Fitting a nanobody to an OsmC family protein

The surface this nanobody covers, on an OsmC family protein from Pseudomonadota, consists of a helix, the exposed edge of a neighbouring beta strand and the adjoining loops. Every structure and outcome here is computed, and nothing has been measured.

Target sequence: MGPASPEIFIGSLSSCLTHIFLIHAAERQIPLTRLEVEVQADVDVRGGKTGYENIPFYPFNLRYTVDIDTSASEDEIAALHQAVETWCPVLNLIKRPQSLEGKIRYRHVAA

Starting nanobody: QVQLQESGGGLVQAGGSLRLSCTTSGLTDDRGEISWFRQAPGEEREFVGAIEWYGGTLDYADSVKGRFTISRDNAKNTFYLQMNSLKTEDTAVYYCAARVMKIGGSFGRYTYWGQGTQVTVSS

This is the structural model for those sequences.
Amino acid sequence: MGPASPEIFIGSLSSCLTHIFLIHAAERQIPLTRLEVEVQADVDVRGGKTGYENIPFYPFNLRYTVDIDTSASEDEIAALHQAVETWCPVLNLIKRPQSLEGKIRYRHVAA
Amino acid sequence: QVQLQESGGGLVQAGGSLRLSCTTSGLTDDRGEISWFRQAPGEEREFVGAIEWYGGTLDYADSVKGRFTISRDNAKNTFYLQMNSLKTEDTAVYYCAARVMKIGGSFGRYTYWGQGTQVTVSS
Repeated sequence: MGPASPEIFIGSLSSCLTHIFLIHAAERQIPLTRLEVEVQADVDVRGGKTGYENIPFYPFNLRYTVDIDTSASEDEIAALHQAVETWCPVLNLIKRPQSLEGKIRYRHVAA
Repeated sequence: QVQLQESGGGLVQAGGSLRLSCTTSGLTDDRGEISWFRQAPGEEREFVGAIEWYGGTLDYADSVKGRFTISRDNAKNTFYLQMNSLKTEDTAVYYCAARVMKIGGSFGRYTYWGQGTQVTVSS
């Protein structure tokens, strides 16, 4: 049994952050001897149940932590972090409003 | 779907004892942890203690060490918080939370929160 869609989603954010950190650190010549990214979110188990319509049925309170071992200065890491938040595609997909259009192409078939 | 249901809350006098239960379903066989948190009116949610469900590793907040004990039933689907020597400061809504860490290197996880159960300790 494969991972559920929310697990794939949170994993894709973790992977994107890791990749963008590595790319921008290399561009800035910042050595990262250790880079670990963890993404977390909350789920209220009441979501989607009758009587709890004001409770999110989707994950919320997304947050991440990054553990870095480096010889770079705090200022260099702050600039790196800002660059990652600017250019990480999945992070920005989550943070920015999107247009999303759904279409159904329906064809009724007799039994 | 992950389900968590806390029970066992109520009114108890200071010095007394109470056992809370967290009944779970839909959790994976991956590594994970069941935690208890509490929240008093006007306060932030506070960690109480946790149990890792494969290794049995226990961790407790300093404020409850020696008074509270976390355990798990043989079927591994119910977790308990045994609260002894209760104080009025222990009055709070108690929450069960589950964190699942997938075996095989996933770096993301969800924390699932239950509804909470009220514990009131009177003097």

Numbering runs sequentially along each chain and follows no antibody scheme. In the starting model, binder Arg109 and Thr111 in the CDR3 loop, with framework Trp113, pair backbone to backbone with the target from Val39 to Val45. Each trial modifies the baseline, the best design so far. Replacements are always in the binder, and in CDR3 unless noted.

Trial 1. Q: Binder Phe107 grazes target Ser14 and Val39, Gly108 grazes Ile10 and Val39, and Tyr112 rests on Val43. Binder Tyr110 lies between helix and strand, hydrogen bonding to the backbone of target Pro6. What do p.Phe107Trp, p.Gly108Arg, p.Tyr110Leu and p.Tyr112Phe do? A: They bring a large predicted loss. The binder has no reliable placement, so contacts cannot identify the cause.

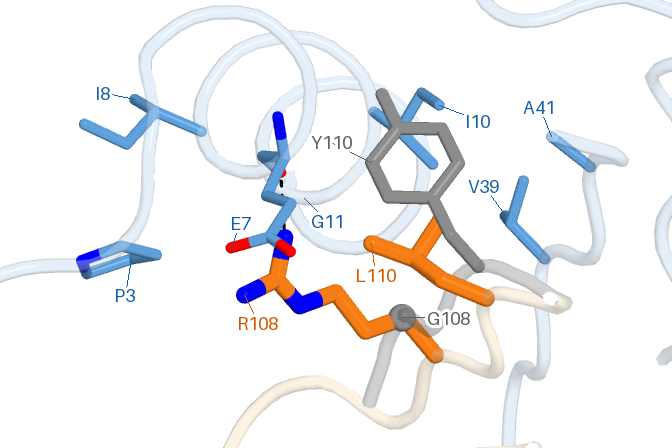
Replacements p.Tyr110Leu and p.Gly108Arg, old side chains gray and new ones orange, with target Glu7, Ile10 and Val39 in blue. These views use one predicted model apiece and draw its polar contacts as dashes; the text follows the consensus of the predictions, so the two can differ.

Trial 2. Q: With binder Phe107 and Gly108 only brushing the target around Val39, how do p.Phe107Arg and p.Gly108Ala fare? A: The pair gives a predicted gain and enters the baseline. Arg107 hydrogen bonds through its backbone to target Ser14 and Val39, while Ala108 skims Gly11 and Val39. Binder Tyr110 and Tyr112 gain hydrogen bonds to target Glu7, though Tyr110 loses some packing. Extended strand pairing may explain the benefit.

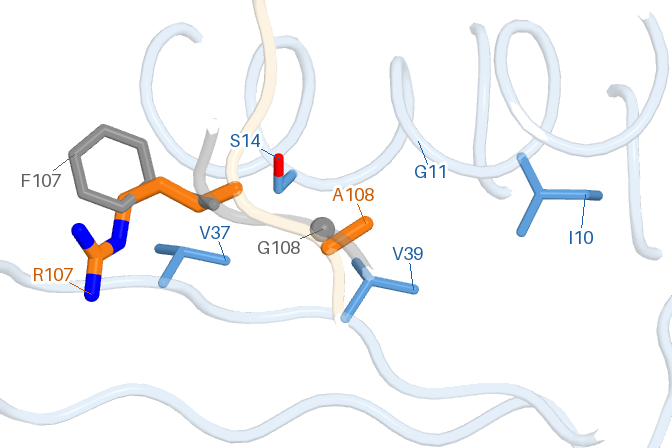
Replacements p.Phe107Arg and p.Gly108Ala beside target Gly11, Ser14 and Val39.

Trial 3. Q: Binder Thr28, in CDR1, grazes target Met1, Ser106 and Ala108 skim the helix, and Thr111 pairs with target Ala41 and Val43. What follows from p.Thr28Ile, p.Ser106Leu, p.Ala108Tyr and p.Thr111Asn? A: The predicted loss is large, with no dependable pose. Tyrosine may crowd the helix, and asparagine generally suits strands less well than threonine.

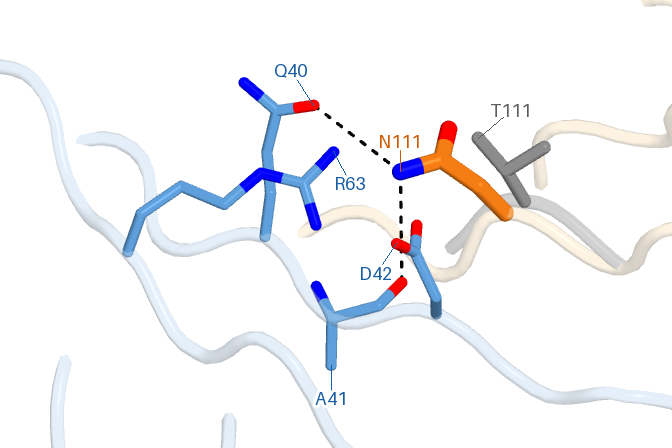
Replacement p.Thr111Asn near target Gln40, Ala41 and Asp42.

Trial 4. Q: Binder Lys102 meets target Pro3 and forms a salt bridge with Glu7, while Ser106 brushes target Gly11, Ser14 and Ser15. What about p.Lys102Phe and p.Ser106Tyr? A: The prediction is about level, and the baseline stays. Phe102 keeps the Pro3 contact and Tyr106 leans on Gly11, perhaps offsetting the lost salt bridge.

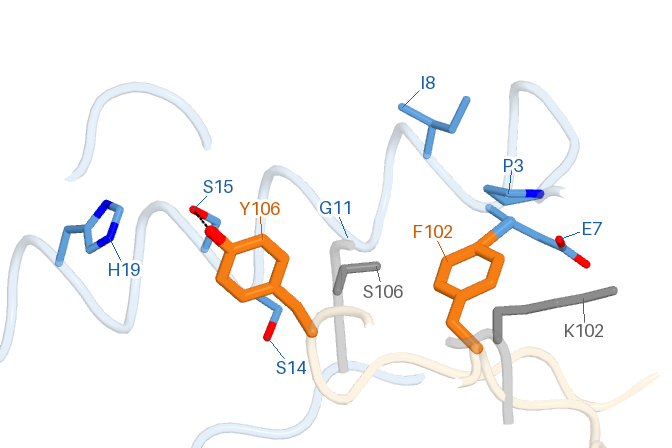
Replacements p.Ser106Tyr and p.Lys102Phe with target Pro3, Glu7 and Gly11.

Trial 5. Q: Binder Glu33, in CDR1, has no lasting contact. Arg109 forms a salt bridge with target Glu38, and Tyr110 hydrogen bonds to the helix backbone. How do p.Glu33Thr, p.Arg109Lys and p.Tyr110Val perform? A: A predicted gain carries all three forward. Lys109 preserves the salt bridge and strand pairing, and Val110 nestles against target Pro6, Glu7 and Ile10. A compact, strand-favoring side chain plausibly suits this spot, though valine is not tested alone.

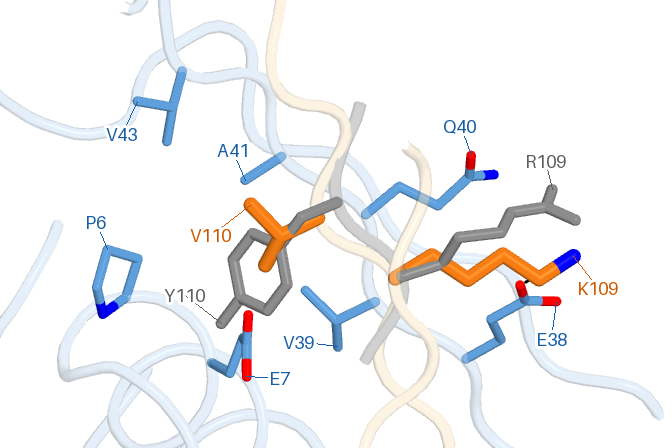
Replacements p.Tyr110Val and p.Arg109Lys among target Pro6, Glu7, Glu38 and Gln40.

Trial 6. Q: Binder Lys102 now only grazes target Glu7, Ala108 and Val110 sit against Ile10, and Tyr112 hydrogen bonds to Glu7. What comes of p.Lys102Arg, p.Ala108Val, p.Val110Thr and p.Tyr112Arg? A: A large predicted loss results, and the binder's position becomes uncertain. Added bulk or polarity beside Ile10 could be responsible, as could removing the tyrosine.

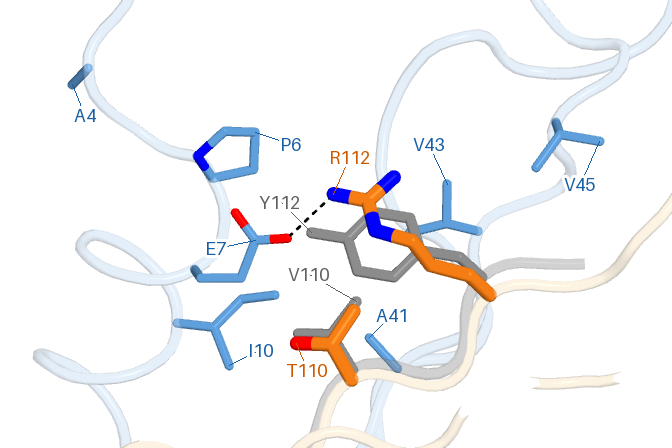
Replacements p.Val110Thr and p.Tyr112Arg near target Glu7, Ile10 and Val43.

Trial 7. Q: Binder Asp30, in CDR1, and Arg99 make no regular contact, while Lys102 brushes target Glu7 and Ala108 meets Ile10. What happens with p.Asp30Ser, p.Arg99Leu, p.Lys102Pro and p.Ala108Ser? A: Predicted binding is essentially unchanged, so none is kept. Pro102 lies against target Pro3 and Glu7, and Ser108, apparently small enough, retains the Ile10 contact. Binder Arg107 gains a salt bridge to target Glu36, while Thr28 leaves Met1.

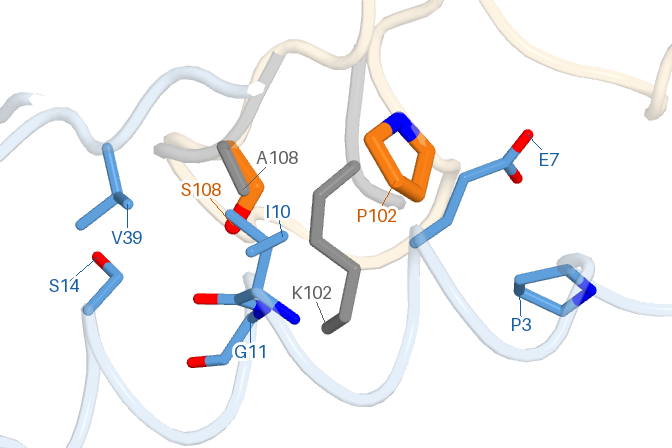
Replacements p.Ala108Ser and p.Lys102Pro beside target Pro3, Glu7 and Ile10.

Trial 8. Q: Binder Val100 presses on target Glu7, and Tyr112 spans Glu7 and Val43. What is the effect of p.Val100Ile and p.Tyr112Asp? A: It is a large predicted loss, without a trustworthy complex. Aspartate removes the aromatic ring and would put negative charge near Glu7, a likely mismatch.

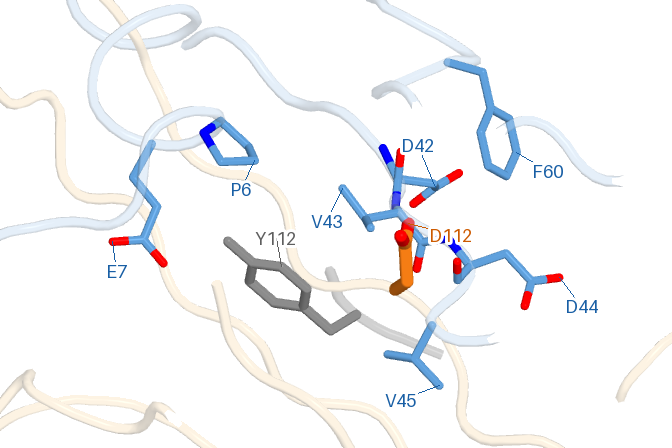
Replacement p.Tyr112Asp, overlaid on the baseline pose, with target Glu7 and Val43.

Trial 9. Q: Binder Thr111 pairs with the target strand, and neighbouring Tyr112 links that strand to the helix. How do p.Thr111Tyr and p.Tyr112Ile turn out? A: The variant shows a large predicted loss and cannot be placed reliably. Isoleucine cannot supply the side-chain hydrogen bond to target Glu7, although losing the threonine may also matter.

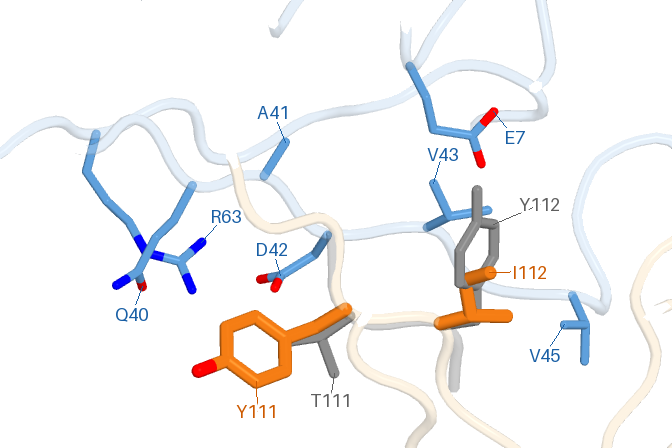
Replacements p.Thr111Tyr and p.Tyr112Ile alongside target Glu7, Ala41 and Val43.

Trial 10. Q: Binder Ile103 has no persistent contact, Ala108 and Val110 meet target Ile10, and Thr111 pairs with the strand. What do p.Ile103Gln, p.Ala108Trp, p.Val110Asp and p.Thr111Leu yield? A: They yield a large predicted loss and no convincing pose. A bulky ring and a charge beside nonpolar Ile10 are both plausible culprits.

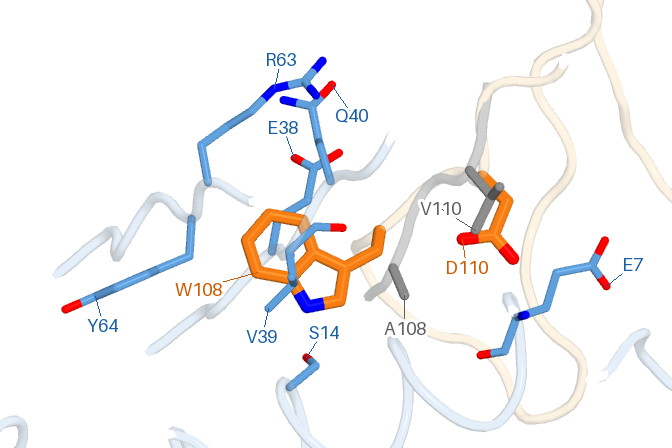
Replacements p.Ala108Trp and p.Val110Asp, overlaid on the baseline pose, with target Glu7, Ser14 and Val39.

Trial 11. Q: Binder Ala108 rests on target Ile10, and Tyr112 on Val43. Where do p.Ala108Met and p.Tyr112Val lead? A: To a large predicted loss, with the interface unresolved. Both new residues are hydrophobic, but methionine may be too long for its space and valine too short to substitute for tyrosine.

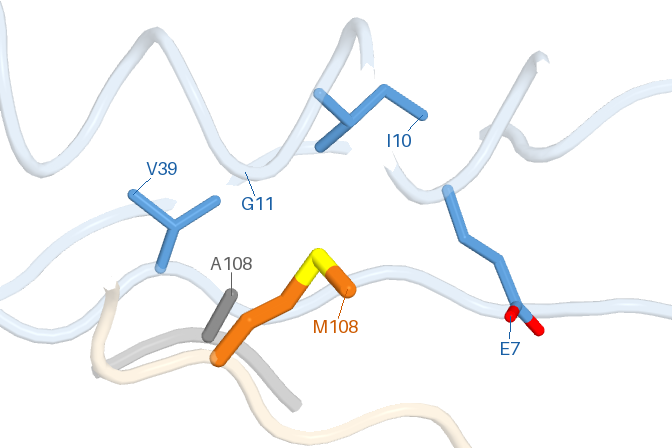
Replacement p.Ala108Met near target Ile10, Gly11 and Val39.

Trial 12. Q: Binder Val100 and Tyr112 both touch target Glu7. How does the design respond to p.Val100Leu and p.Tyr112Glu? A: The predicted loss is large, and no credible arrangement emerges. As in trial 8, an acid near Glu7 is suspect, but position 100 changes both times too.

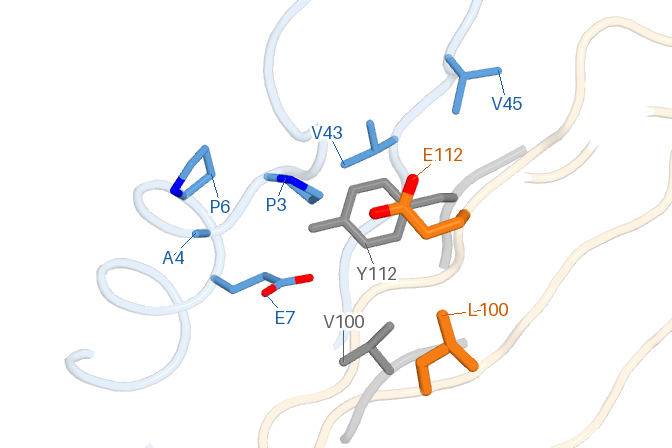
Replacements p.Tyr112Glu and p.Val100Leu with target Pro6, Glu7 and Val43.

Trial 13. Q: Binder Arg99 lacks a steady target partner, and Lys102 skims target Glu7. What do p.Arg99Leu and p.Lys102Gly bring? A: They bring a predicted gain, and both join the baseline. Leu99 also lacks a partner and Gly102 still skims Glu7, so the contacts do not explain the improvement.

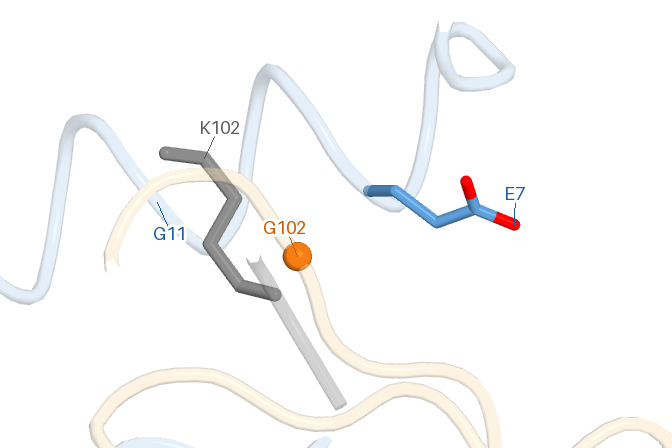
Replacement p.Lys102Gly beside target Glu7 and Gly11.

Trial 14. Q: Binder Gly102 brushes target Glu7, Ala108 meets Ile10, and Tyr112 engages Glu7 and Val43. What results from p.Gly102Ser, p.Ala108Pro and p.Tyr112Arg? A: A large predicted loss leaves the pose in doubt. Proline could distort the nearby backbone pairing, and the tyrosine is again missing.

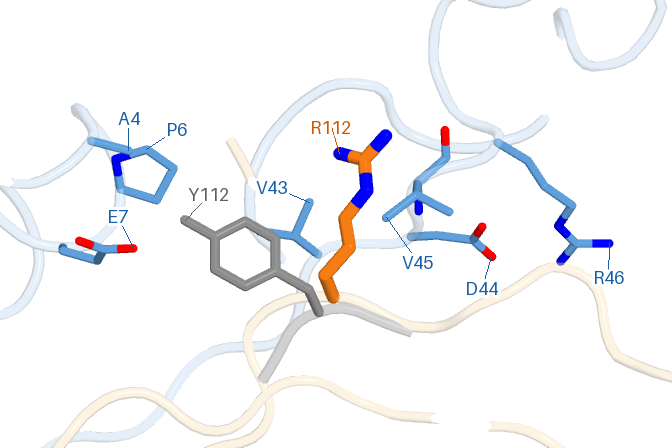
Replacement p.Tyr112Arg, overlaid on the baseline pose, with target Glu7, Val43 and Val45.

Trial 15. Q: Binder Ile103 now lies against target Pro3 and Ile8, while the Arg107 backbone bonds to Ser14 and Val39. How do p.Ile103Leu and p.Arg107Phe compare? A: They produce a predicted loss. Leu103 keeps Ile8 but loses Pro3, and Phe107 retains the backbone bonds. The cost may lie in the missing Pro3 contact or in removing positive charge near the acidic target strand.

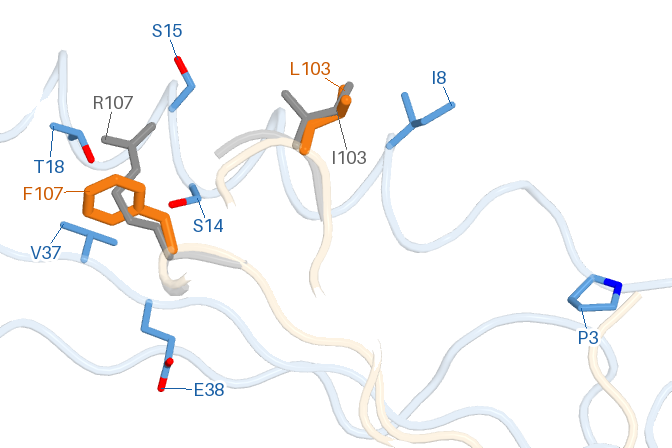
Replacements p.Arg107Phe and p.Ile103Leu among target Pro3, Ile8, Ser14 and Glu38.

Trial 16. Q: Binder Gly32 (CDR1) and Gly55 (CDR2) have no lasting contacts, Met101 grazes target Glu7, and Ile103 covers Pro3 and Ile8. What about p.Gly32Ala, p.Gly55Asp, p.Met101Pro and p.Ile103Pro? A: The outcome is a predicted gain, and all four are kept. Their own contacts stay the same, but binder Arg107, Lys109 and Tyr112 gain packing against target Val37, Gln40 and Glu7 respectively, while Lys109 loses its Glu38 salt bridge. The prolines may stiffen CDR3 in a suitable shape, though their contribution is not isolated.

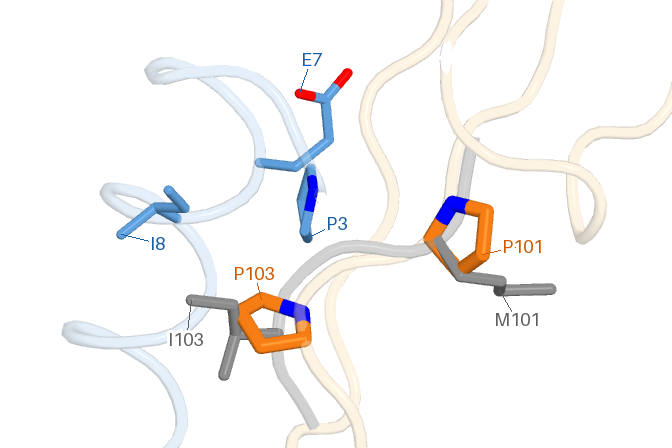
Replacements p.Ile103Pro and p.Met101Pro near target Pro3, Glu7 and Ile8.

Trial 17. Q: Binder Gly102 skims target Glu7, while Arg107 lies along Val37 and Glu38 and forms a salt bridge with Glu36. What do p.Gly102Arg and p.Arg107Lys do? A: They cause a predicted loss. Arg102 reaches target Gly11, and Lys107 keeps the salt bridge but loses Val37. Binder Pro103 and Tyr112 also lose packing against the helix, suggesting a poorer fit despite some new contacts elsewhere.

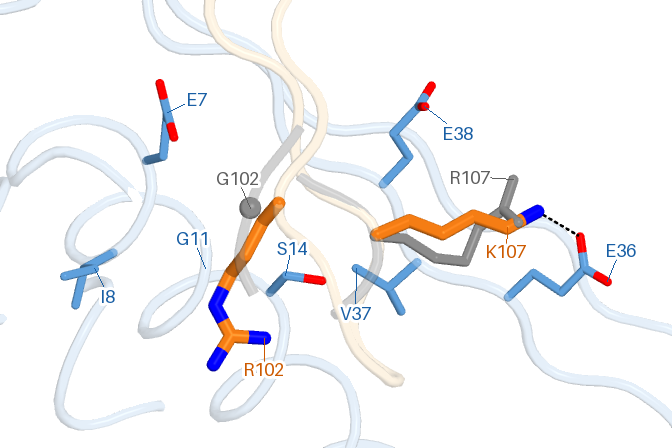
Replacements p.Arg107Lys and p.Gly102Arg with target Gly11, Glu36 and Val37.

The best design comes from trial 16 and also carries the replacements from trials 2, 5 and 13. It shows a large predicted gain over the start, with moderate confidence in the modelled interface.

Final nanobody: QVQLQESGGGLVQAGGSLRLSCTTSGLTDDRATISWFRQAPGEEREFVGAIEWYDGTLDYADSVKGRFTISRDNAKNTFYLQMNSLKTEDTAVYYCAALVPGPGGSRAKVTYWGQGTQVTVSS

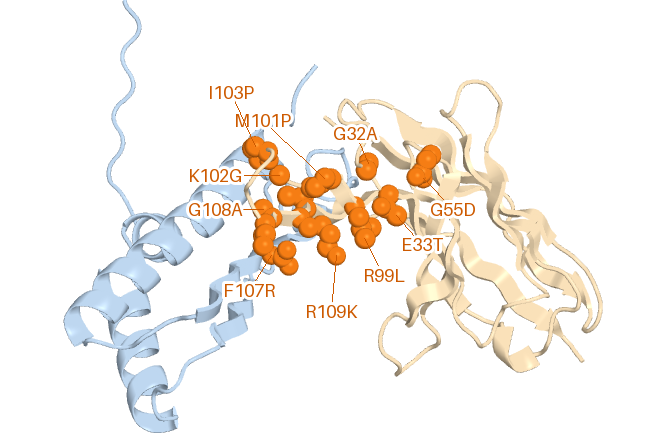
The final complex, with the target pale blue, the binder pale orange and side chains that differ from the start as orange spheres.

The predictions favor a binder that extends the target's beta sheet while covering the adjacent helix. Binder positions 107, 109, 111 and 113 supply the backbone pairing from target Val39 to Val45. Arginine is favored at 107, within reach of target Glu36 and Val37, and the best design retains Thr111 and Trp113. The salt bridge from position 109 appears dispensable.

Facing the helix, the models favor a small residue at 108, compact nonpolar valine at 110, and tyrosine at 112, whose ring meets target Val43 while it hydrogen bonds to Glu7. Earlier in the loop, they favor Val100 followed by Pro101, Gly102 and Pro103, the last covering target Pro3 and Ile8.

The changes to avoid are anything larger than alanine or serine at 108, a small polar or acidic residue at 110, and replacement of Val100, Thr111 or Tyr112. Each accompanies large predicted losses, though always alongside other replacements, so the individual costs remain inferred.